Designing a minibinder against the resolvase RecU

A phenylalanine on a β-strand marks this site on RecU, the Holliday junction resolvase of Bacillus cereus. The starting design, a 74-residue minibinder, lays its fourth strand alongside that strand and brings its helix against the aromatic ring.

Target sequence: MTIRYPNGKRYNQASQPHKTPIKKHTYSNRGMSLEEELNETNEYYLTHNIACVHKKPTPLQIVKVDYPARSAAVVKEAYFKQPSTTDYNGVYKGKYIDFEAKETKNKTSFPLQNFHLHQIEHMKQVIAHNGIAFVIIKFTLFDELYLLDAKHIIAFWNRQNTGGRKSITKEEIVEHGSLLSCGYHPRIDYIRVLDTVYFS

Starting binder: DDDDIDGALVTRVDIFTRNGRIIVRAVMKLSPDGPEFSEEYGPFRSLEEALERAYSLARNTPWDEDLKVIIELR

A model of the two together, with the target as the first chain:
Amino acid sequence: MTIRYPNGKRYNQASQPHKTPIKKHTYSNRGMSLEEELNETNEYYLTHNIACVHKKPTPLQIVKVDYPARSAAVVKEAYFKQPSTTDYNGVYKGKYIDFEAKETKNKTSFPLQNFHLHQIEHMKQVIAHNGIAFVIIKFTLFDELYLLDAKHIIAFWNRQNTGGRKSITKEEIVEHGSLLSCGYHPRIDYIRVLDTVYFS
Amino acid sequence: DDDDIDGALVTRVDIFTRNGRIIVRAVMKLSPDGPEFSEEYGPFRSLEEALERAYSLARNTPWDEDLKVIIELR
Repeated sequence: MTIRYPNGKRYNQASQPHKTPIKKHTYSNRGMSLEEELNETNEYYLTHNIACVHKKPTPLQIVKVDYPARSAAVVKEAYFKQPSTTDYNGVYKGKYIDFEAKETKNKTSFPLQNFHLHQIEHMKQVIAHNGIAFVIIKFTLFDELYLLDAKHIIAFWNRQNTGGRKSITKEEIVEHGSLLSCGYHPRIDYIRVLDTVYFS
Repeated sequence: DDDDIDGALVTRVDIFTRNGRIIVRAVMKLSPDGPEFSEEYGPFRSLEEALERAYSLARNTPWDEDLKVIIELR
């Protein structure tokens, strides 16, 4: 199914009450992307000998380079290749770990269309070879992050393919996943959750 | 009722300079036959930083095929 819905959930989020209190951040992560937070987290784990986890290279292919006359500019045509796997992998406590990080502006659910089929197939392969596969889902409006084992993503993906819901509800993510603690060192403490879920 | 799909699909990314700063423009549609619109992100200090953000934006929306990126830097 290739339908992409412009549904009642607009790219523009619903207006927030104007009475929301001003909150000062004590750890200065204002403006950091989820990717930047994870890169800092993984660097902390590496430098403190906790885990070796890295972001995989961005799959950019340049196909054309132009040097327009009378311009100092260089114009490149390129493509981000379709994801064949997930973004992050590494080793923790002797186990291969592999994960994807996703965001949503939705308040009540996470759309399954944010995964590519090849990513789902990759997660299945990691599990089949006794690796640890999971996703980290950020609900950006709440600044909440959840770790969810890939087996649940695969189950919800299959549910969609058999005529079920095209999203995972936030209630389902809370039920099956783990809330992540955020701070400075590390920014996103996902290793603590791995210890609880996979190594306890 | 599965109306929880994130809104816009990223169909192209433009990376360009404006006033010596690198800007990412994500070109988007709400539906396959709908009109294009865009959002801008930045500024970025390097092309590498801009590309990482652009890829992150694209990964949070569905892809049906490889995503076109136009890079025009001065």

Every structure and outcome here is computed, with each verdict drawn from a prediction of the interface rather than an experiment. Each candidate makes edits to the parent sequence, the best binder so far.

1. What happens with p.Asp6Ala and p.Ser38Leu? The binder's loop residue Asp6 hydrogen-bonds to target Thr104 and Asn114 and rests on Pro111, while its third-strand Ser38 has no lasting contact. Result: The predicted effect is negative. The binder shifts, Ala6 bonds through its backbone to target Asn106, and Leu38 meets target Ile3 and Arg4. Losing the aspartate's hydrogen bonds may outweigh the added packing.

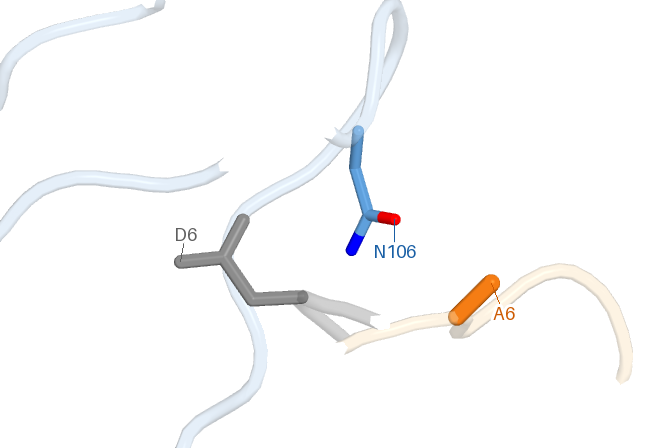
The p.Asp6Ala edit beside target Asn106, with the old binder laid onto the new pose, the old side chain gray, the new orange and the target blue. Dashes in these pictures mark polar contacts in a single prediction; the description keeps to bonds found in a majority of the models.

2. How do two hydrophobic loop edits, p.Asp3Leu and p.Leu30Phe, fare? Asp3 has no regular partner, and Leu30 only grazes target Arg4, Tyr5 and Tyr11. Result: This candidate is predicted to be slightly harmful. Leu3 brushes target Gln113 and Phe30 lies against target Arg10. The binder moves and loses its Asp6 hydrogen bonds, which may explain the small cost.

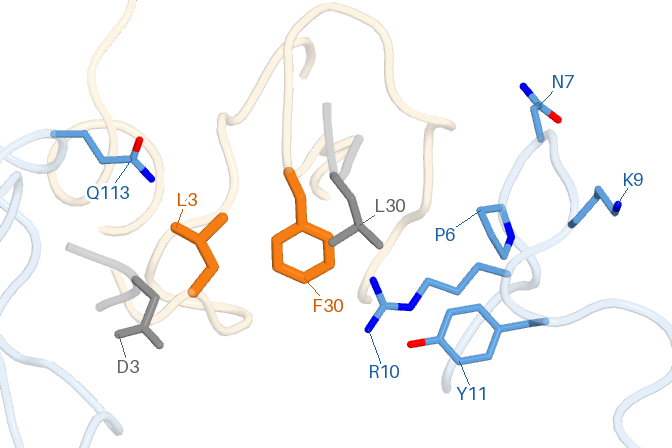
The p.Leu30Phe and p.Asp3Leu edits, with target Arg10, Tyr11 and Gln113.

3. What about p.Ala8Ile, p.Ser56His and p.Arg74Phe together? Loop residue Ala8 makes no sustained contact, helical Ser56 skims target Glu35, and terminal Arg74 skims target Ser71 and Ala73. Result: Their predicted effect is negative. His56 hydrogen-bonds to target Glu35, Ala101 and Glu103, Phe74 reaches target Ile3 through Tyr5, and Ile8 stays unengaged. Accommodating the rings may drive the accompanying shift, which again breaks the binder's Asp6 hydrogen bonds.

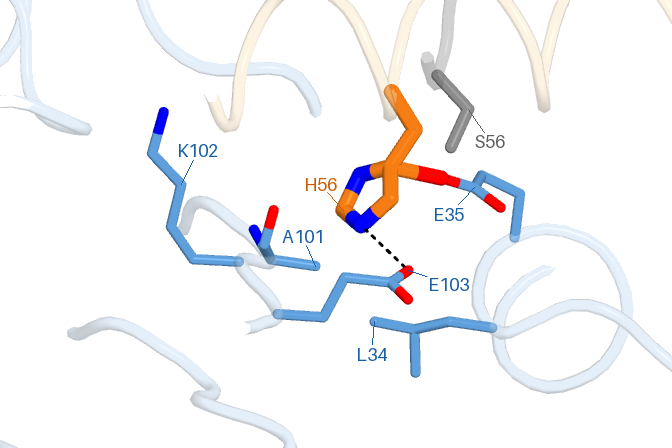
The p.Ser56His edit among target Glu35, Ala101, Lys102 and Glu103.

4. What follows from p.Gly7Ile and p.Asp66Gln, both in loops? Gly7 has no stable contact, whereas Asp66 forms a salt bridge with target Lys81, touches Tyr79 and bonds to the Gln82 backbone. Result: The pair is predicted to be very harmful. The binder cannot be placed reliably. Loss of either the negative charge or glycine's backbone freedom could be responsible.

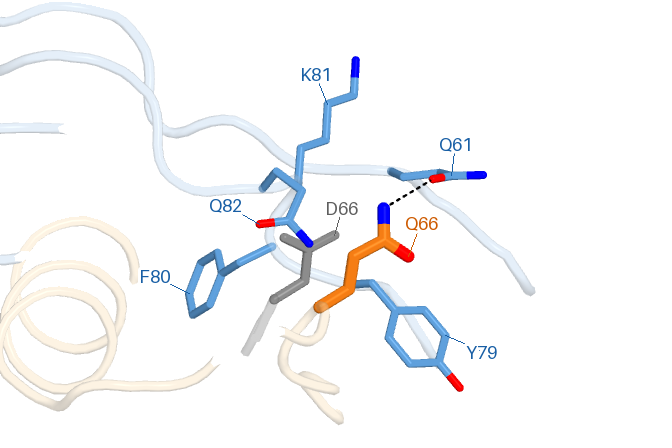
The p.Asp66Gln edit, with target Tyr79, Lys81 and Gln82.

5. How does the fourth strand respond to p.Lys68Asn and p.Ile70His? Lys68 lies against target Tyr79, and Ile70 against target Glu77. Result: A negative effect is predicted. Asn68 hydrogen-bonds to both those residues, but His70 only grazes target Lys76, and the binder's Trp63 leaves target Phe80 and Lys81. Asparagine and histidine may support the strand less well than the residues they replace.

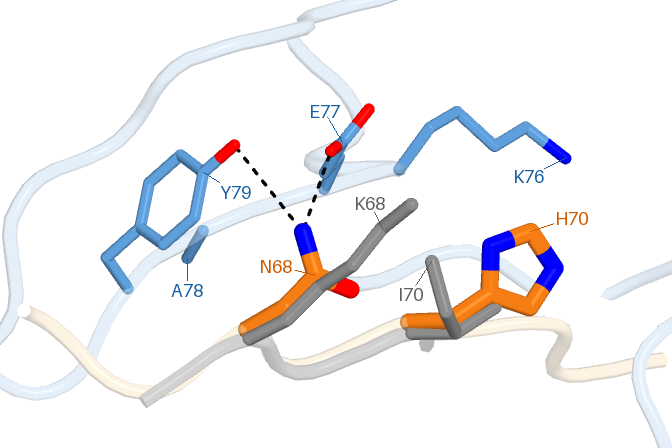
The p.Lys68Asn and p.Ile70His edits along target Lys76 to Tyr79, with the old binder laid onto the new pose.

6. Does moving a side-chain branch, as in p.Leu51Ile, matter? Leu51 sits in the helix, against target Leu60 and Phe80. Result: The edit is predicted to be slightly helpful and enters the parent sequence. Ile51 keeps the same partners as the pose adjusts. Its shape may suit this hydrophobic patch better, though the contacts alone do not explain the gain.

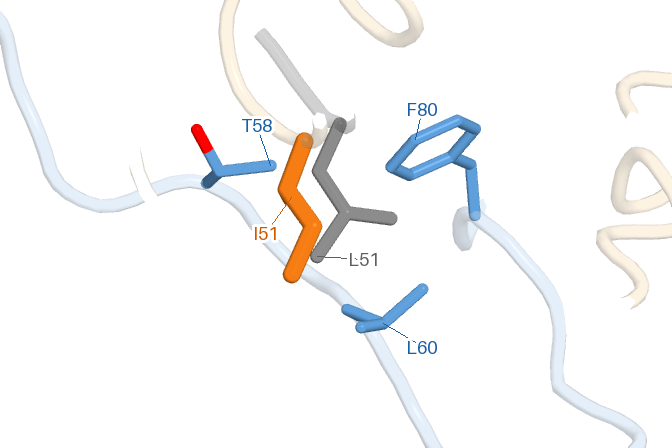
The p.Leu51Ile edit beside target Thr58, Leu60 and Phe80.

7. What do the loop edits p.Asp3Glu and p.Pro62Ala do? Asp3 lacks a consistent partner, while Pro62 rests on target Gln113. Result: The predicted effect is neutral, so the parent sequence stays. Glu3 bonds through its backbone to target Asn106 and Ser109, while Ala62 bonds to the target Gln113 backbone and touches His116. These gains may be offset by contacts lost along the binder's fourth strand.

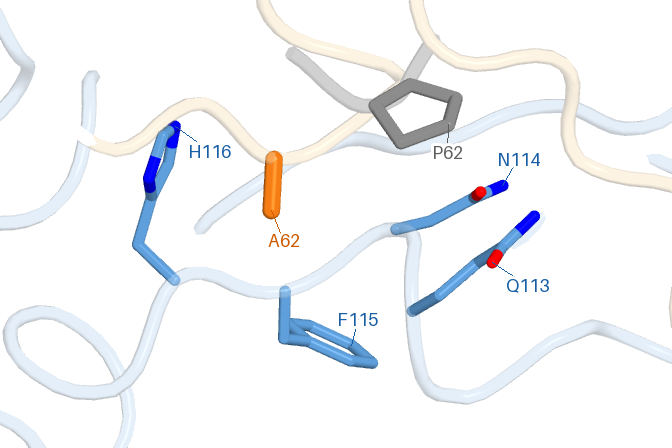
The p.Pro62Ala edit, with target Gln113 to His116.

8. What if a ring gives way to a charge, in p.Trp63Arg? In the current parent sequence, this loop tryptophan leans on target Gln82 and Pro83. Result: The swap is predicted to be harmless but no improvement, and is not kept. Arg63 makes a backbone hydrogen bond to target Gln82, suggesting that the loop can engage without the ring.

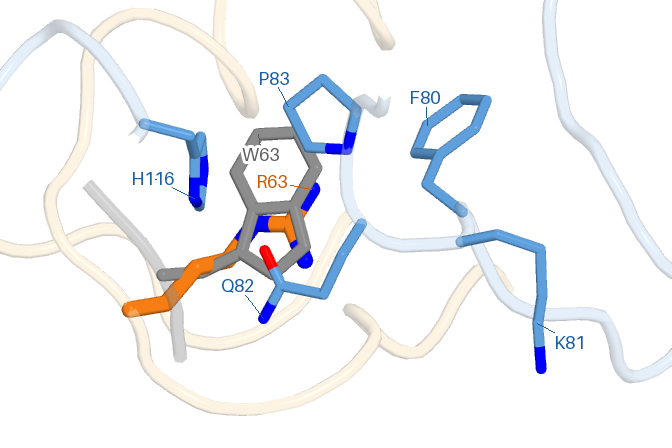
The p.Trp63Arg edit near target Phe80, Gln82 and Pro83.

9. How does added positive charge, from p.Leu9Arg and p.Glu72Lys, play out? First-strand Leu9 has no persistent contact, and fourth-strand Glu72 lies against target Ala73 and Val75. Result: The predicted effect is positive, and both edits are carried forward. Arg9 finds no regular partner and Lys72 keeps the same neighbours, so the contacts leave the gain unexplained.

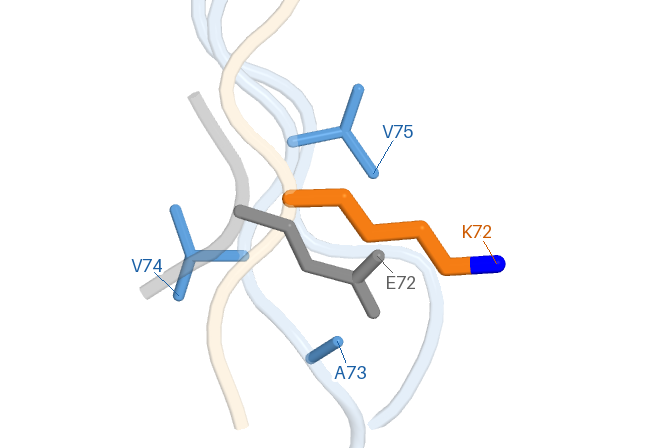
The p.Glu72Lys edit beside target Ala73, Val74 and Val75.

10. What comes of p.Ser56Val with p.Ile71Ser? Helical Ser56 now hydrogen-bonds to target Glu35, and fourth-strand Ile71 pairs backbone to backbone with target Lys76. Result: The predicted effect is strongly negative. No dependable placement of the binder emerges. Valine lacks the hydroxyl that served target Glu35, and serine favors strands less than isoleucine does, so either edit could be the cause.

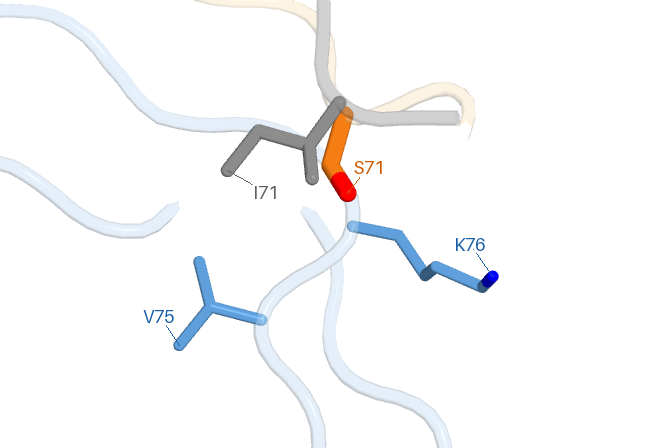
The p.Ile71Ser edit near target Val75 and Lys76, with the old binder laid onto the new pose.

11. What do two loop leucines, p.Gly7Leu and p.Pro62Leu, bring? Gly7 remains without a partner, while Pro62 now sits against target Asn114, Phe115 and His116. Result: They are predicted to be harmful. Leu7 meets target Gln113, Leu62 moves to target Phe80 and Pro83, and the binder's Glu52 loses its bonds to target Lys55 and Thr58. Extra bulk at either position may displace the binder.

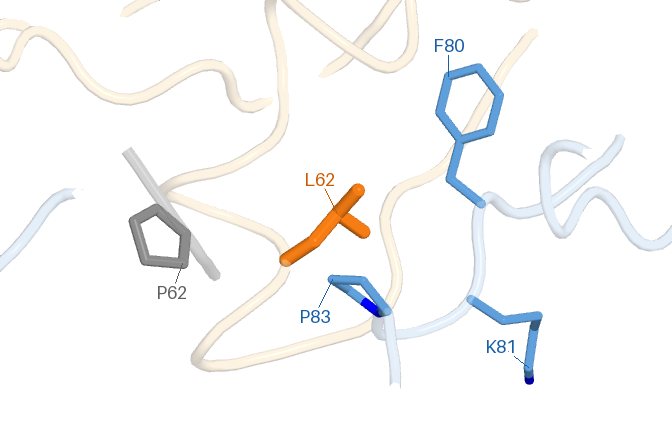
The p.Pro62Leu edit with target Phe80, Lys81 and Pro83, the old binder laid onto the new pose.

12. What happens when three glutamates change, through p.Glu39Ala, p.Glu40Asp and p.Glu65Gly? On the third strand, Glu39 brushes target Lys105 and Glu40 has no settled contact; loop residue Glu65 brushes target Gln82. Result: This candidate is predicted to be helpful and becomes the parent sequence. Ala39 is unengaged, Asp40 forms a salt bridge with target Arg4, and Gly65 takes over hydrogen bonding to target Gln82 from the binder's Asp64 and Asp66. Both the charge pair and a more pliable loop may contribute.

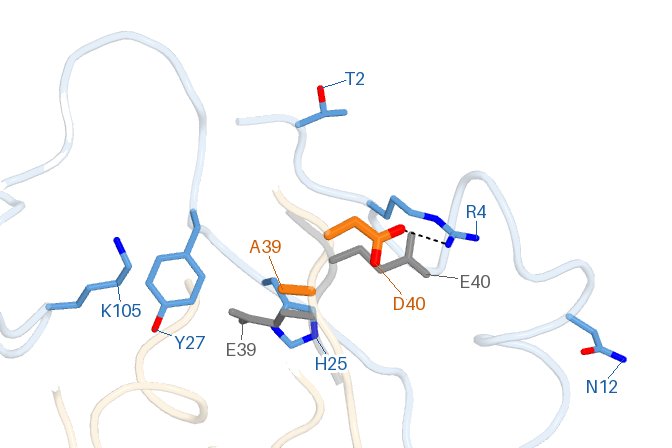
The p.Glu39Ala and p.Glu40Asp edits, with target Arg4 and Lys105.

13. How does the helix take p.Tyr55Glu? Tyr55 lies against target Thr58, Pro59 and Phe80. Result: This single edit is predicted to be very harmful. The complex can no longer be modelled with confidence, probably because a charged carboxylate is a poor substitute for a broad ring on this largely nonpolar surface.

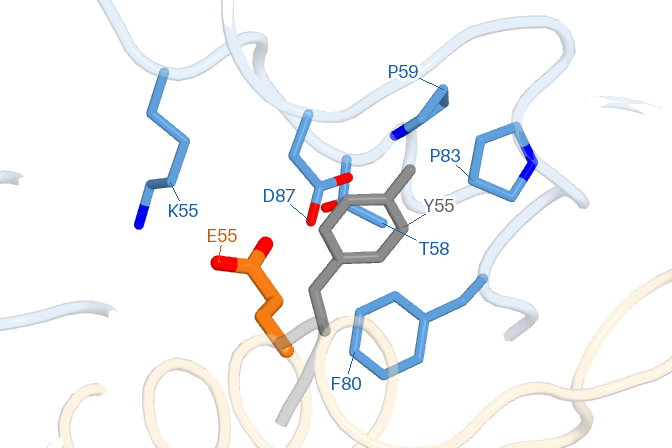
The p.Tyr55Glu edit among target Thr58, Pro59 and Phe80.

14. What does p.Pro62Ala do alongside p.Asp2Glu? Loop residue Asp2 now has no reliable contact, and Pro62 spans target Gln113 to His116. Result: Essentially no change is predicted, and the parent sequence stands. Glu2 skims target Asn106, Ser109 and Arg165, while Ala62 retains only target His116. New contacts from the binder's Asp3 to target Arg165 and Ser167 may offset losses at its Asp6.

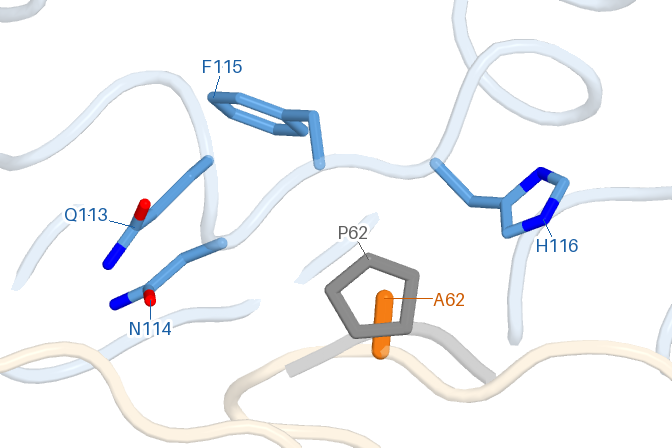
The p.Pro62Ala edit beside target Gln113, Asn114, Phe115 and His116.

The best design overall is candidate 12, predicted to be far better than the start. It carries p.Leu9Arg, p.Glu39Ala, p.Glu40Asp, p.Leu51Ile, p.Glu65Gly and p.Glu72Lys.

Final binder: DDDDIDGARVTRVDIFTRNGRIIVRAVMKLSPDGPEFSADYGPFRSLEEAIERAYSLARNTPWDGDLKVIIKLR

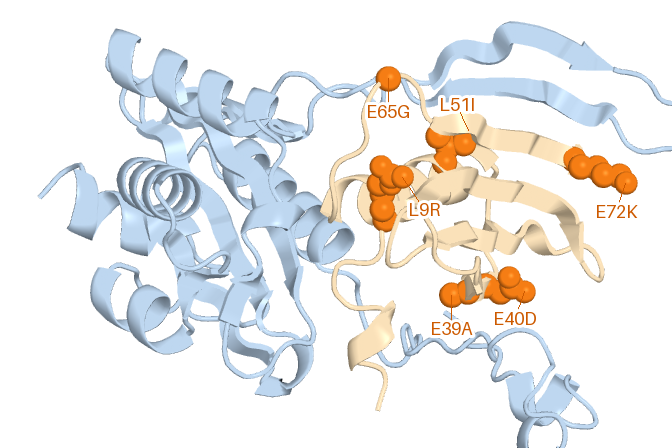
The final complex, with the target pale blue, the binder pale orange and side chains that differ from the start as orange spheres.

What, then, does RecU want from a binder? The predictions favor a strand whose Leu67, Val69, Ile71 and Leu73 pair with the target backbone from Phe80 to Val74. They also favor hydrophobic cover for target Phe80, where single edits support the binder's Tyr55 strongly over glutamate and its Ile51 slightly over leucine.

Around this core, the favored model matches charges: binder Arg59 with target Asp87 and Glu100, binder Glu52 with target Lys55, binder Asp66 with target Lys81, and binder Asp40 with target Arg4. The binder's Asp6, Ser56 and Gly65 add hydrogen bonds, though none of these polar positions is tested alone. Its position 62 tolerates alanine, and position 63 arginine.

The predictions disfavor an acid at binder position 55. Less certainly, because the edits come in groups, they also disfavor bulk at position 7, leucine at 62, replacing Asp6, Ser56 or Asp66, and polar substitutes for the fourth strand's isoleucines. New contacts bring little predicted benefit when they come at the expense of existing ones.